The target is archease from Chloroflexota, and the binder is a 90-residue minibinder.

Target: MIDAMGRGFEEVSHTADVALRIWGRDLAELFINAARGLAWLMADPDTVQPTVAVPLELTAYDAETLLVSWLGELLYRNERDGTLFTTFEIEEITPTHLRGVAKGGPAQEIRQPIKAVTFSDLAIRRAERGLEVTVVFDV

Starting binder: EEERERREEEERKRELFFRLSGRLPDYYEELARLFAQEKYYKRLAEFSEEGLEEYERVKIQIKRMQALIAQLKRYILEAFIELIEIIRRQ

Modelled complex:
Amino acid sequence: MIDAMGRGFEEVSHTADVALRIWGRDLAELFINAARGLAWLMADPDTVQPTVAVPLELTAYDAETLLVSWLGELLYRNERDGTLFTTFEIEEITPTHLRGVAKGGPAQEIRQPIKAVTFSDLAIRRAERGLEVTVVFDV
Amino acid sequence: EEERERREEEERKRELFFRLSGRLPDYYEELARLFAQEKYYKRLAEFSEEGLEEYERVKIQIKRMQALIAQLKRYILEAFIELIEIIRRQ
Repeated sequence: MIDAMGRGFEEVSHTADVALRIWGRDLAELFINAARGLAWLMADPDTVQPTVAVPLELTAYDAETLLVSWLGELLYRNERDGTLFTTFEIEEITPTHLRGVAKGGPAQEIRQPIKAVTFSDLAIRRAERGLEVTVVFDV
Repeated sequence: EEERERREEEERKRELFFRLSGRLPDYYEELARLFAQEKYYKRLAEFSEEGLEEYERVKIQIKRMQALIAQLKRYILEAFIELIEIIRRQ
């Protein structure tokens, strides 16, 4: 979703790894924009034709852990099946639970392989643009 | 051609299984380090507010590392099952 808040993510400087600053008006938008940012880091999402839809349901101890689980699931499935997920629908979300659908397909090329999603300095906070978080990826 | 594709698919699934499995020792090593830190800061928490803050921080880090390990174990199991399934089709 692109509106007055922009695409909801931007790459930020990091010495050895890659990091995204992500924002959204609520928790659902934050998680969707985080997932869109992950896809953007890995490839050109505009080249992906959505041929699969995967329902996901996740639980976690807190919202930061839920976010890492969410992004980790998408990354794992890319590693497993080659699917780059580019479109997302969140049906239910709380700080400890998420149910939704991720849609995607094969990517033409992966420009940035990502090994893992990390907890480095991970904290979701209230900010002017709603909720905001910086996620550091291990490459 | 069909046999070559099967062997390539099996190799991809085997590589995934071993790659995921190979990540697990580092996670357990980090968890062990965190448990040692927890023991140390639990003692310091009796004597200072700074010690208590570090103790609570380390407990959160342990929960987070345990979640990563649980998630990785699930992926390893899934990868193993898929590898066994493709081997059985041969």

All structures and outcomes here are modelled, so the binding effects are computed estimates that only experiments could confirm.

The first variant makes three swaps in the starting design: L16R on helix 1, with K63M and R64V on helix 2. It is expected to be a much weaker binder, so the start remains the current lead. There, the binder's Leu16 lies against the target's Glu79 and Arg80, Lys63 rests on Tyr61, and Arg64 pairs with Asp62 while covering Phe119. The variant has no binding arrangement the model trusts, so its new contacts can't be read. Valine can't replace arginine's charge beside Asp62, which probably contributes, but the three swaps aren't separated.

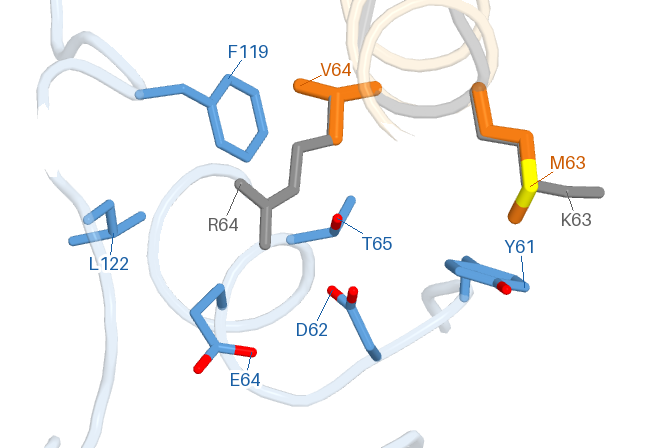
R64V and K63M laid onto the earlier design's pose, with the old side chains in gray, the new ones in orange and the target's Tyr61, Asp62, Glu64, Thr65, Phe119 and Leu122 in blue. In every panel, a dashed line is a polar contact in that particular model; only those that persist from model to model count as bonds in the text.

Next come two charge reversals near the end of helix 2, E78K and E82R. Together they are expected to hurt, and the lead is unchanged. The binder's Glu78 hydrogen-bonds to the target's Tyr76 and forms a salt bridge with Arg80; Lys78 only rests against Tyr76. Arg82 does find a salt bridge with the target's Asp81, but it also sits close to Arg80. Elsewhere, the binder's Arg23 now touches Lys115 and Tyr75 touches Gly72. The likely problem is positive charge placed near the target's own arginine, which the new contacts don't offset.

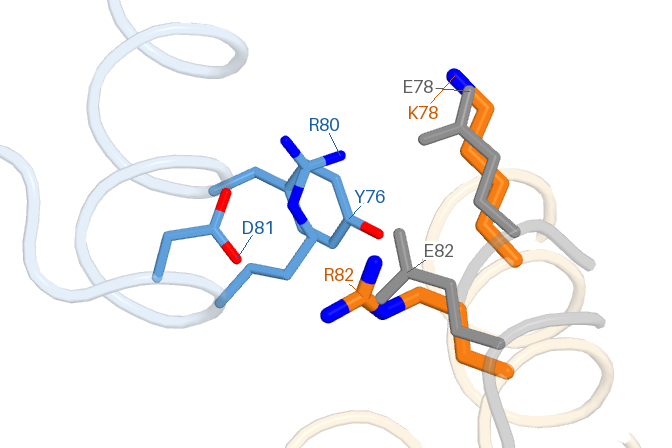
E82R and E78K beside the target's Tyr76, Arg80 and Asp81.

Another variant of the start pairs L16Q on helix 1 with R64E on helix 2. The prediction is a large loss, and the lead stays put. Leu16 gives up a greasy side chain that lay on the target's Glu79 and Arg80, while Arg64 gives up its salt bridge with Asp62 and its cover over Phe119. Again the model settles on no reliable pose. An acid at 64 would face the acidic Asp62, so repulsion is a reasonable suspicion, though L16Q may share the blame.

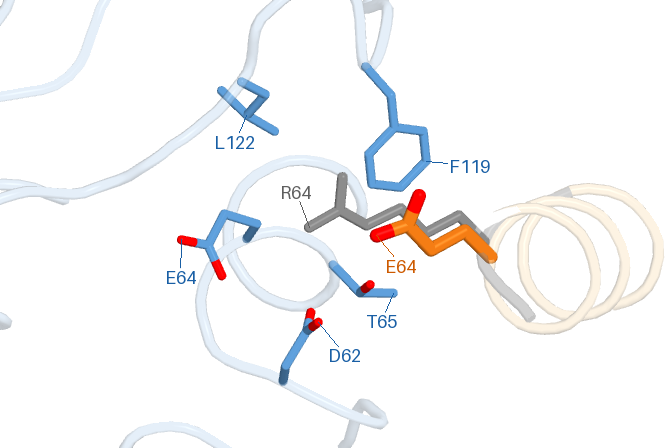
R64E laid onto the earlier design's pose, with the target's Asp62, Glu64, Thr65, Phe119 and Leu122.

Now R23M on helix 1 joins R64H on helix 2, still on the starting design. This is expected to be a weaker binder and isn't carried forward. Met23 loses the salt bridge Arg23 made with the target's Glu79 and finds no lasting contact. His64 does better: it stays against Phe119 and hydrogen-bonds to Asp62 and Thr65. The binder's Glu82 also picks up contact with Arg80. The loss plausibly comes from giving up two arginine charges facing target acids, but the variant can't say which matters more.

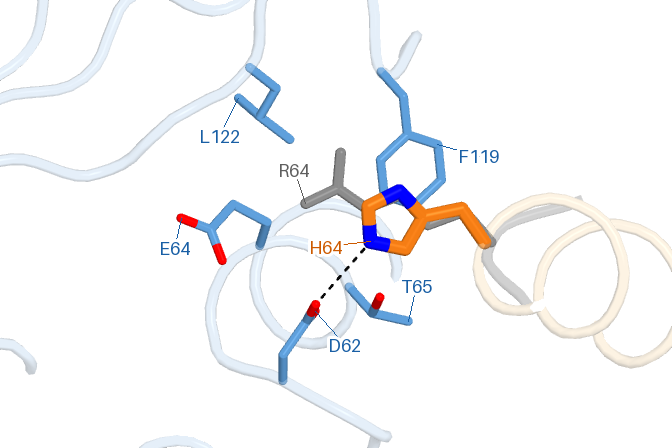
R64H with the target's Asp62, Glu64, Thr65, Phe119 and Leu122.

Two neighbors on helix 1 change next, L20H and R23A. A predicted loss follows, and the lead holds. Leu20 normally lies against the target's Tyr76; His20 trades that for a hydrogen bond to Glu79. Ala23 is too short to replace Arg23's salt bridge with Glu79 and touches nothing steadily. The binder's Tyr75 also stops packing against Glu73. One polar contact probably doesn't repay the lost greasy contact and the lost charge pair, taken together.

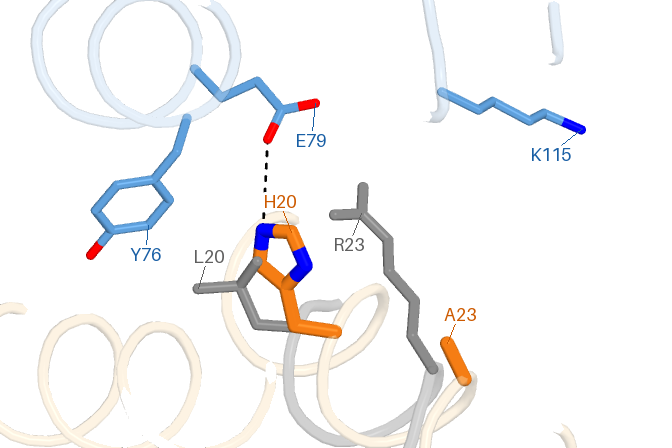
L20H and R23A with the target's Tyr76, Glu79 and Lys115.

The following variant has R19N on helix 1, plus K63H and R74Y on helix 2. It is expected to hurt, so none of the three is kept. Arg19 forms a salt bridge with the target's Glu79, whereas Asn19 only grazes it. Arg74 has a salt bridge with Glu73, and Tyr74 has no steady contact at all. His63 still rests on Tyr61, as Lys63 did. Losing two positive charges opposite two glutamates is the likeliest cause, without showing which one counts.

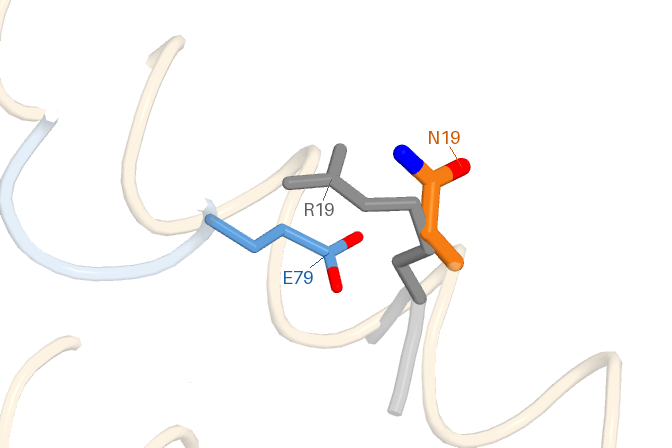
R19N with the target's Glu79.

Staying on helix 2, a variant combines Y75H with I84E. This one is a predicted gain, and both swaps are carried into a new current lead. The binder's Tyr75 hydrogen-bonds to the side chain and backbone of the target's Glu73 and packs on Glu73 and Tyr76. His75 keeps the side-chain bond and the packing but drops the backbone one. Gln71 nearby gains a hydrogen bond to Glu73. Position 84 touches the target neither before nor after, so the contacts give it no visible role. Histidine may simply be a better-sized polar ring here, though the variant doesn't test it alone.

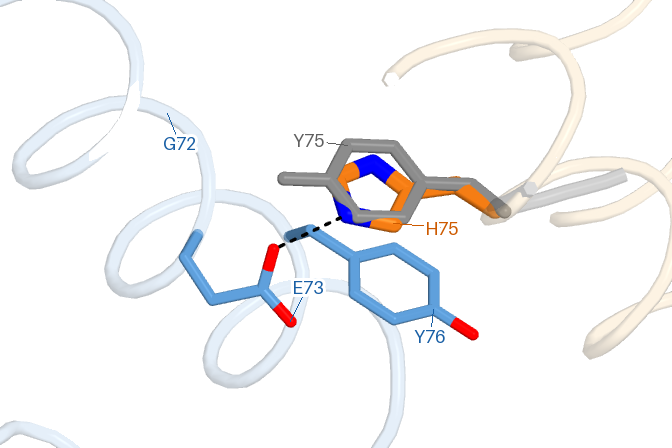
Y75H with the target's Gly72, Glu73 and Tyr76.

On that lead, three helix 2 swaps go toward greasy side chains: R64L, E78M and A79I. The variant is expected to be far weaker, and the lead doesn't move. Contacts are not scarce: Leu64 packs on the target's Glu64, Thr65, Phe119 and Leu122, Ile79 packs on Tyr76, and the binder's Lys63 forms a salt bridge with Asp62. What disappears is Arg64's pairing with Asp62 and Glu64, Glu78's bonds to Tyr76 and Arg80, and Gln71's bond to Glu73. Greasy contact probably can't stand in for those charge pairs.

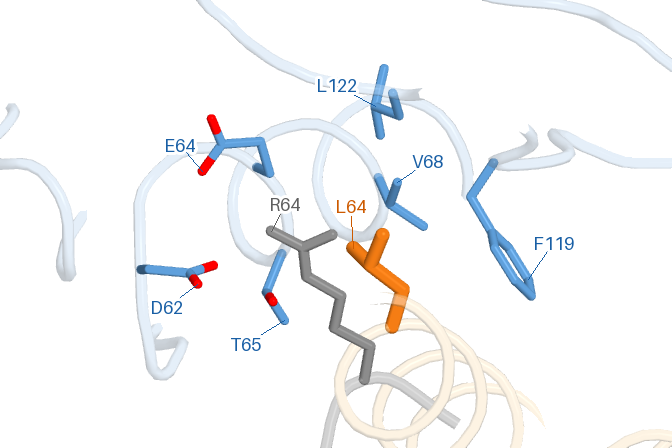
R64L with the target's Asp62, Glu64, Thr65, Val68, Phe119 and Leu122.

A different trio trims side chains: R19S on helix 1, with L68A and H75N on helix 2. The prediction is a large loss, and the lead stands. In the lead, Arg19 pairs with the target's Glu79, Leu68 covers Phe119, and His75 bonds to Glu73 and packs on Glu73 and Tyr76. The model finds no dependable pose for the variant. All three replacements are smaller, so lost reach and surface may explain it, but no single swap can be singled out.

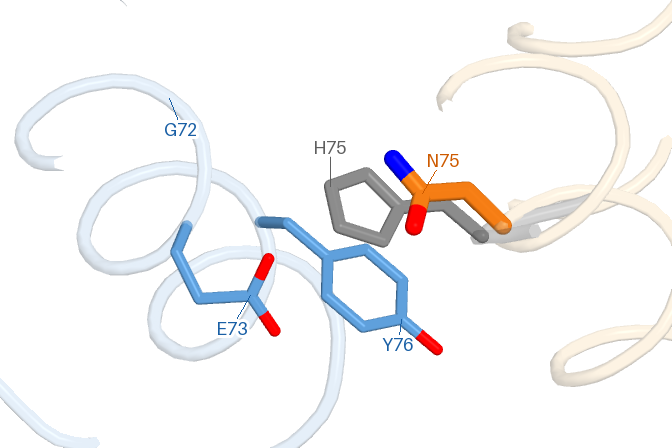
H75N laid onto the earlier design's pose, with the target's Gly72, Glu73 and Tyr76.

R64H then returns, this time with Q71D, also on helix 2. Together they are expected to hurt badly, and neither is kept. His64 still packs on the target's Phe119 but has no bond to Asp62 or Glu64. Gln71 had hydrogen bonds to Ser69's backbone and to Glu73; Asp71 holds neither. The whole binder shifts, and His75 no longer packs on Glu73. An acid at 71 likely sits poorly near the target's Glu73, although R64H clouds the comparison.

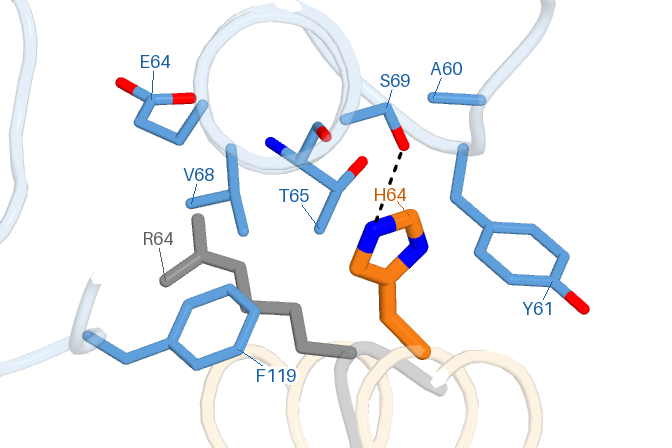
R64H with the target's Ala60, Tyr61, Glu64, Thr65, Val68, Ser69 and Phe119.

The next variant puts L16K and R19K on helix 1 and R64Q on helix 2. It is predicted to be a much weaker binder, leaving the lead as it was. Leu16 had packed on the target's Glu79 and Arg80, Arg19 had paired with Glu79, and Arg64 had paired with Asp62 and Glu64 over Phe119. No trustworthy pose emerges. Lys19 keeps its positive charge, so the likelier trouble is Lys16 near Arg80 or the uncharged Gln64, and the variant can't separate them.

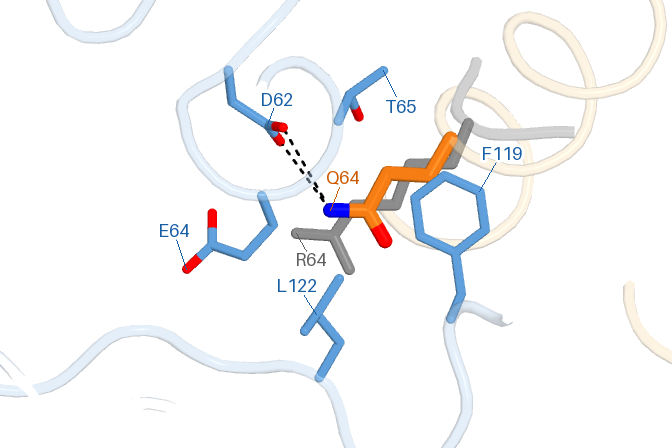
R64Q with the target's Asp62, Glu64, Thr65, Phe119 and Leu122.

Helix 2 takes two more swaps, Q71E and A79P. A large predicted loss results, and the lead remains. Gln71 bonds to Ser69's backbone and to Glu73 on the target, while Ala79 only brushes Tyr76. The model can't place the variant with confidence. Proline tends to break or kink a helix, which is probably reason enough, and Glu71 would also add negative charge near Glu73.

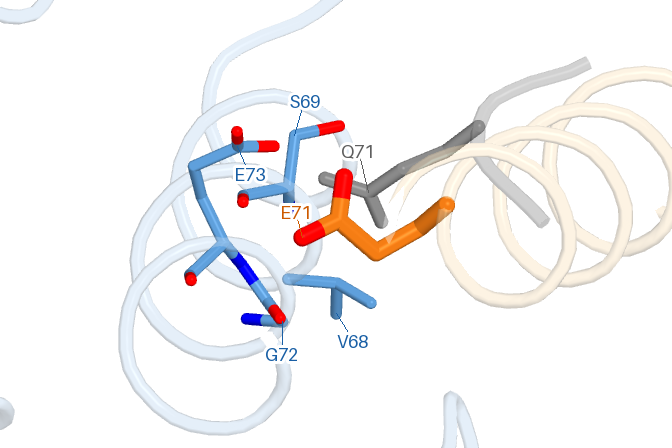
Q71E laid onto the earlier design's pose, with the target's Val68, Ser69, Gly72 and Glu73.

Another trio has K13M on helix 1, with E78D and E82Q on helix 2. It is expected to help, and all three swaps become part of the new current lead. Lys13 touched nothing steadily; Met13 packs on the target's Arg80. Asp78 keeps everything Glu78 had: the bond to Tyr76, the packing there and the salt bridge with Arg80. Gln82 packs on Arg80, which Glu82 only grazed. The binder's backbone at His75 and Ala79 also gains hydrogen bonds to Tyr76, while Arg23 loses its salt bridge with Glu79. Fuller contact around Arg80 is the likely benefit, credited to the group rather than to one swap.

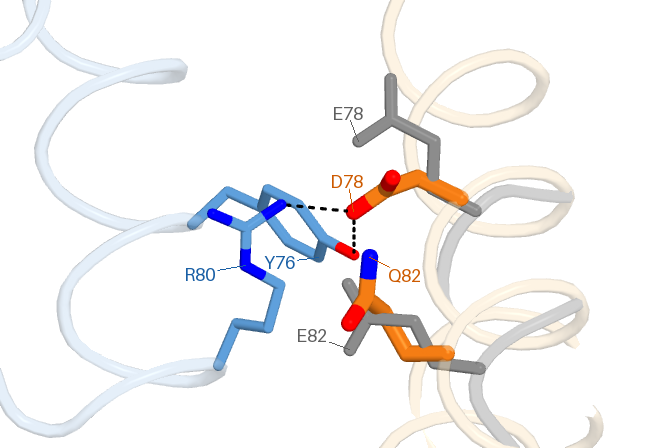
E78D and E82Q with the target's Tyr76 and Arg80.

With that lead in place, I60F and D78L are tried on helix 2. The variant is expected to be far weaker, so both are dropped. Ile60 had only light contact with the target's Tyr61 and Asp62, and Phe60 has none that lasts. Leu78 still packs on Tyr76 but loses Asp78's hydrogen bond there and its salt bridge with Arg80. Removing the acid that faces Arg80 is the more obvious damage, though I60F isn't ruled out.

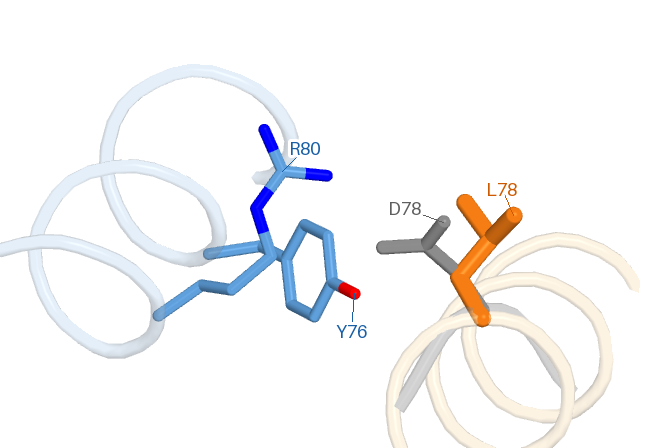
D78L with the target's Tyr76 and Arg80.

Two leucines then become glutamines: L20Q on helix 1 and L68Q on helix 2. This is a predicted loss, and the lead keeps both leucines. Oddly, the contacts look richer. Gln20 still packs on the target's Tyr76 and bonds to Glu79; Gln68 still packs on Phe119 and bonds to Val117's backbone. Leu16 also reaches Tyr76, and Arg23 regains its salt bridge with Glu79. The contact list doesn't explain the result; a polar side chain against an aromatic ring may simply be a poorer match.

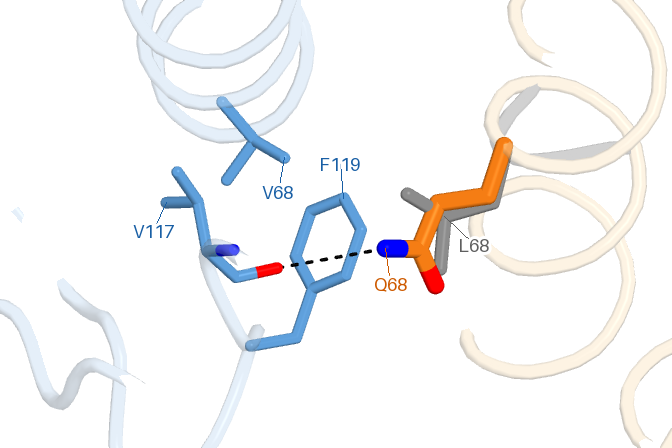
L68Q with the target's Val68, Val117 and Phe119.

L68Q appears again, now with M65Q beside it on helix 2 and R19S on helix 1. The variant is expected to hurt, and nothing is carried forward. Gln68 repeats its bond to Val117's backbone and its packing on Phe119. Position 65 has no steady contact either way. Ser19 loses Arg19's salt bridge with the target's Glu79, though Arg23 picks one up with the same residue. That exchange evidently doesn't rescue the design, perhaps because serine is too short and uncharged to do arginine's job.

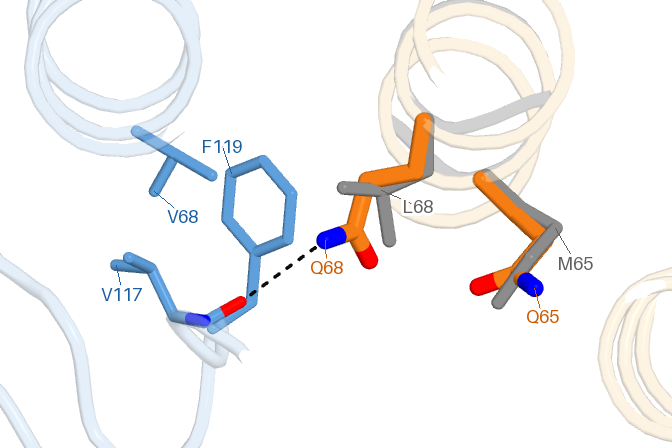
L68Q and M65Q with the target's Val68, Val117 and Phe119.

One more variant joins R19Y on helix 1 to Q71H on helix 2. It is expected to be a weaker binder, and the lead stays. Tyr19 merely skims the target's Glu79 and Lys115 where Arg19 had a salt bridge. His71 bonds to and packs on Ser69, but gives up Gln71's bond to Glu73 and its contact with Gly72. His75 also stops packing on Glu73. Losing the positive charge opposite Glu79 is a likely factor, with Q71H possibly adding to it.

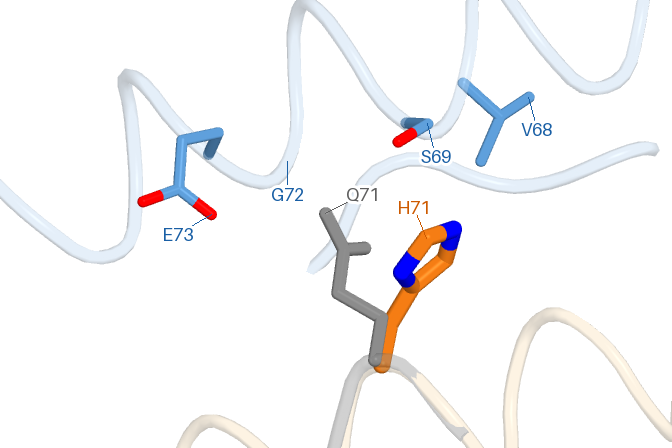
Q71H with the target's Val68, Ser69, Gly72 and Glu73.

The best design overall is therefore the lead carrying K13M, Y75H, E78D, E82Q and I84E, a large predicted gain over the start.

Final binder: EEERERREEEERMRELFFRLSGRLPDYYEELARLFAQEKYYKRLAEFSEEGLEEYERVKIQIKRMQALIAQLKRHILDAFIQLEEIIRRQ

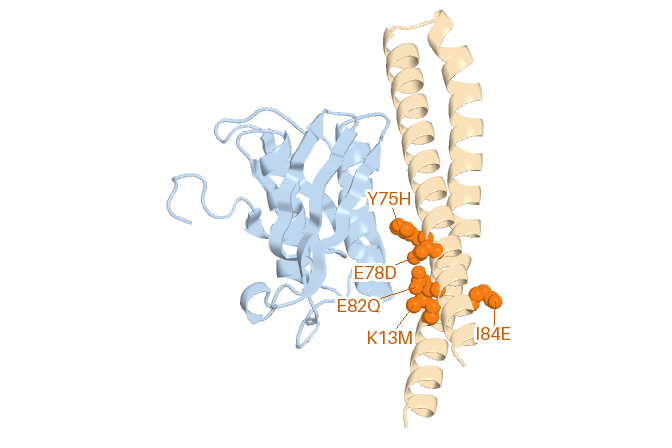
The whole final complex, with the target in pale blue, the binder in pale orange and the side chains that differ from the start as orange spheres.

What this target seems to want is two helices whose charges mirror its own. The predictions favor arginine at binder position 64, facing Asp62 and Glu64 and covering Phe119: valine, glutamate, histidine, leucine and glutamine all lose there, though always alongside other swaps. Arginine at 19, facing Glu79, has similar support. Arg23 is less clear: replacing it accompanies losses, yet the best design does without its salt bridge to Glu79 and bonds to Lys115's backbone instead.

Near Arg80, the predictions favor an acid at 78, with aspartate in the best design, and uncharged side chains that can lie against the arginine at 13 and 82. Lysine, methionine and leucine at 78 all come with losses.

Leucine is favored at 16, 20 and 68, where it meets Glu79 and Arg80, Tyr76, and Phe119 respectively. Polar replacements lose even when they gain hydrogen bonds, and so does the smaller alanine at 68. At 71, glutamine suits Ser69 and Glu73 better than aspartate, glutamate or histidine. At 75, histidine is favored over tyrosine, and asparagine appears in a losing set.

What to avoid, then, is extra positive charge near Arg80, acids at 64 or 71, and proline within helix 2. Most of these lessons come from swaps made together, so single swaps would be the natural way to test them.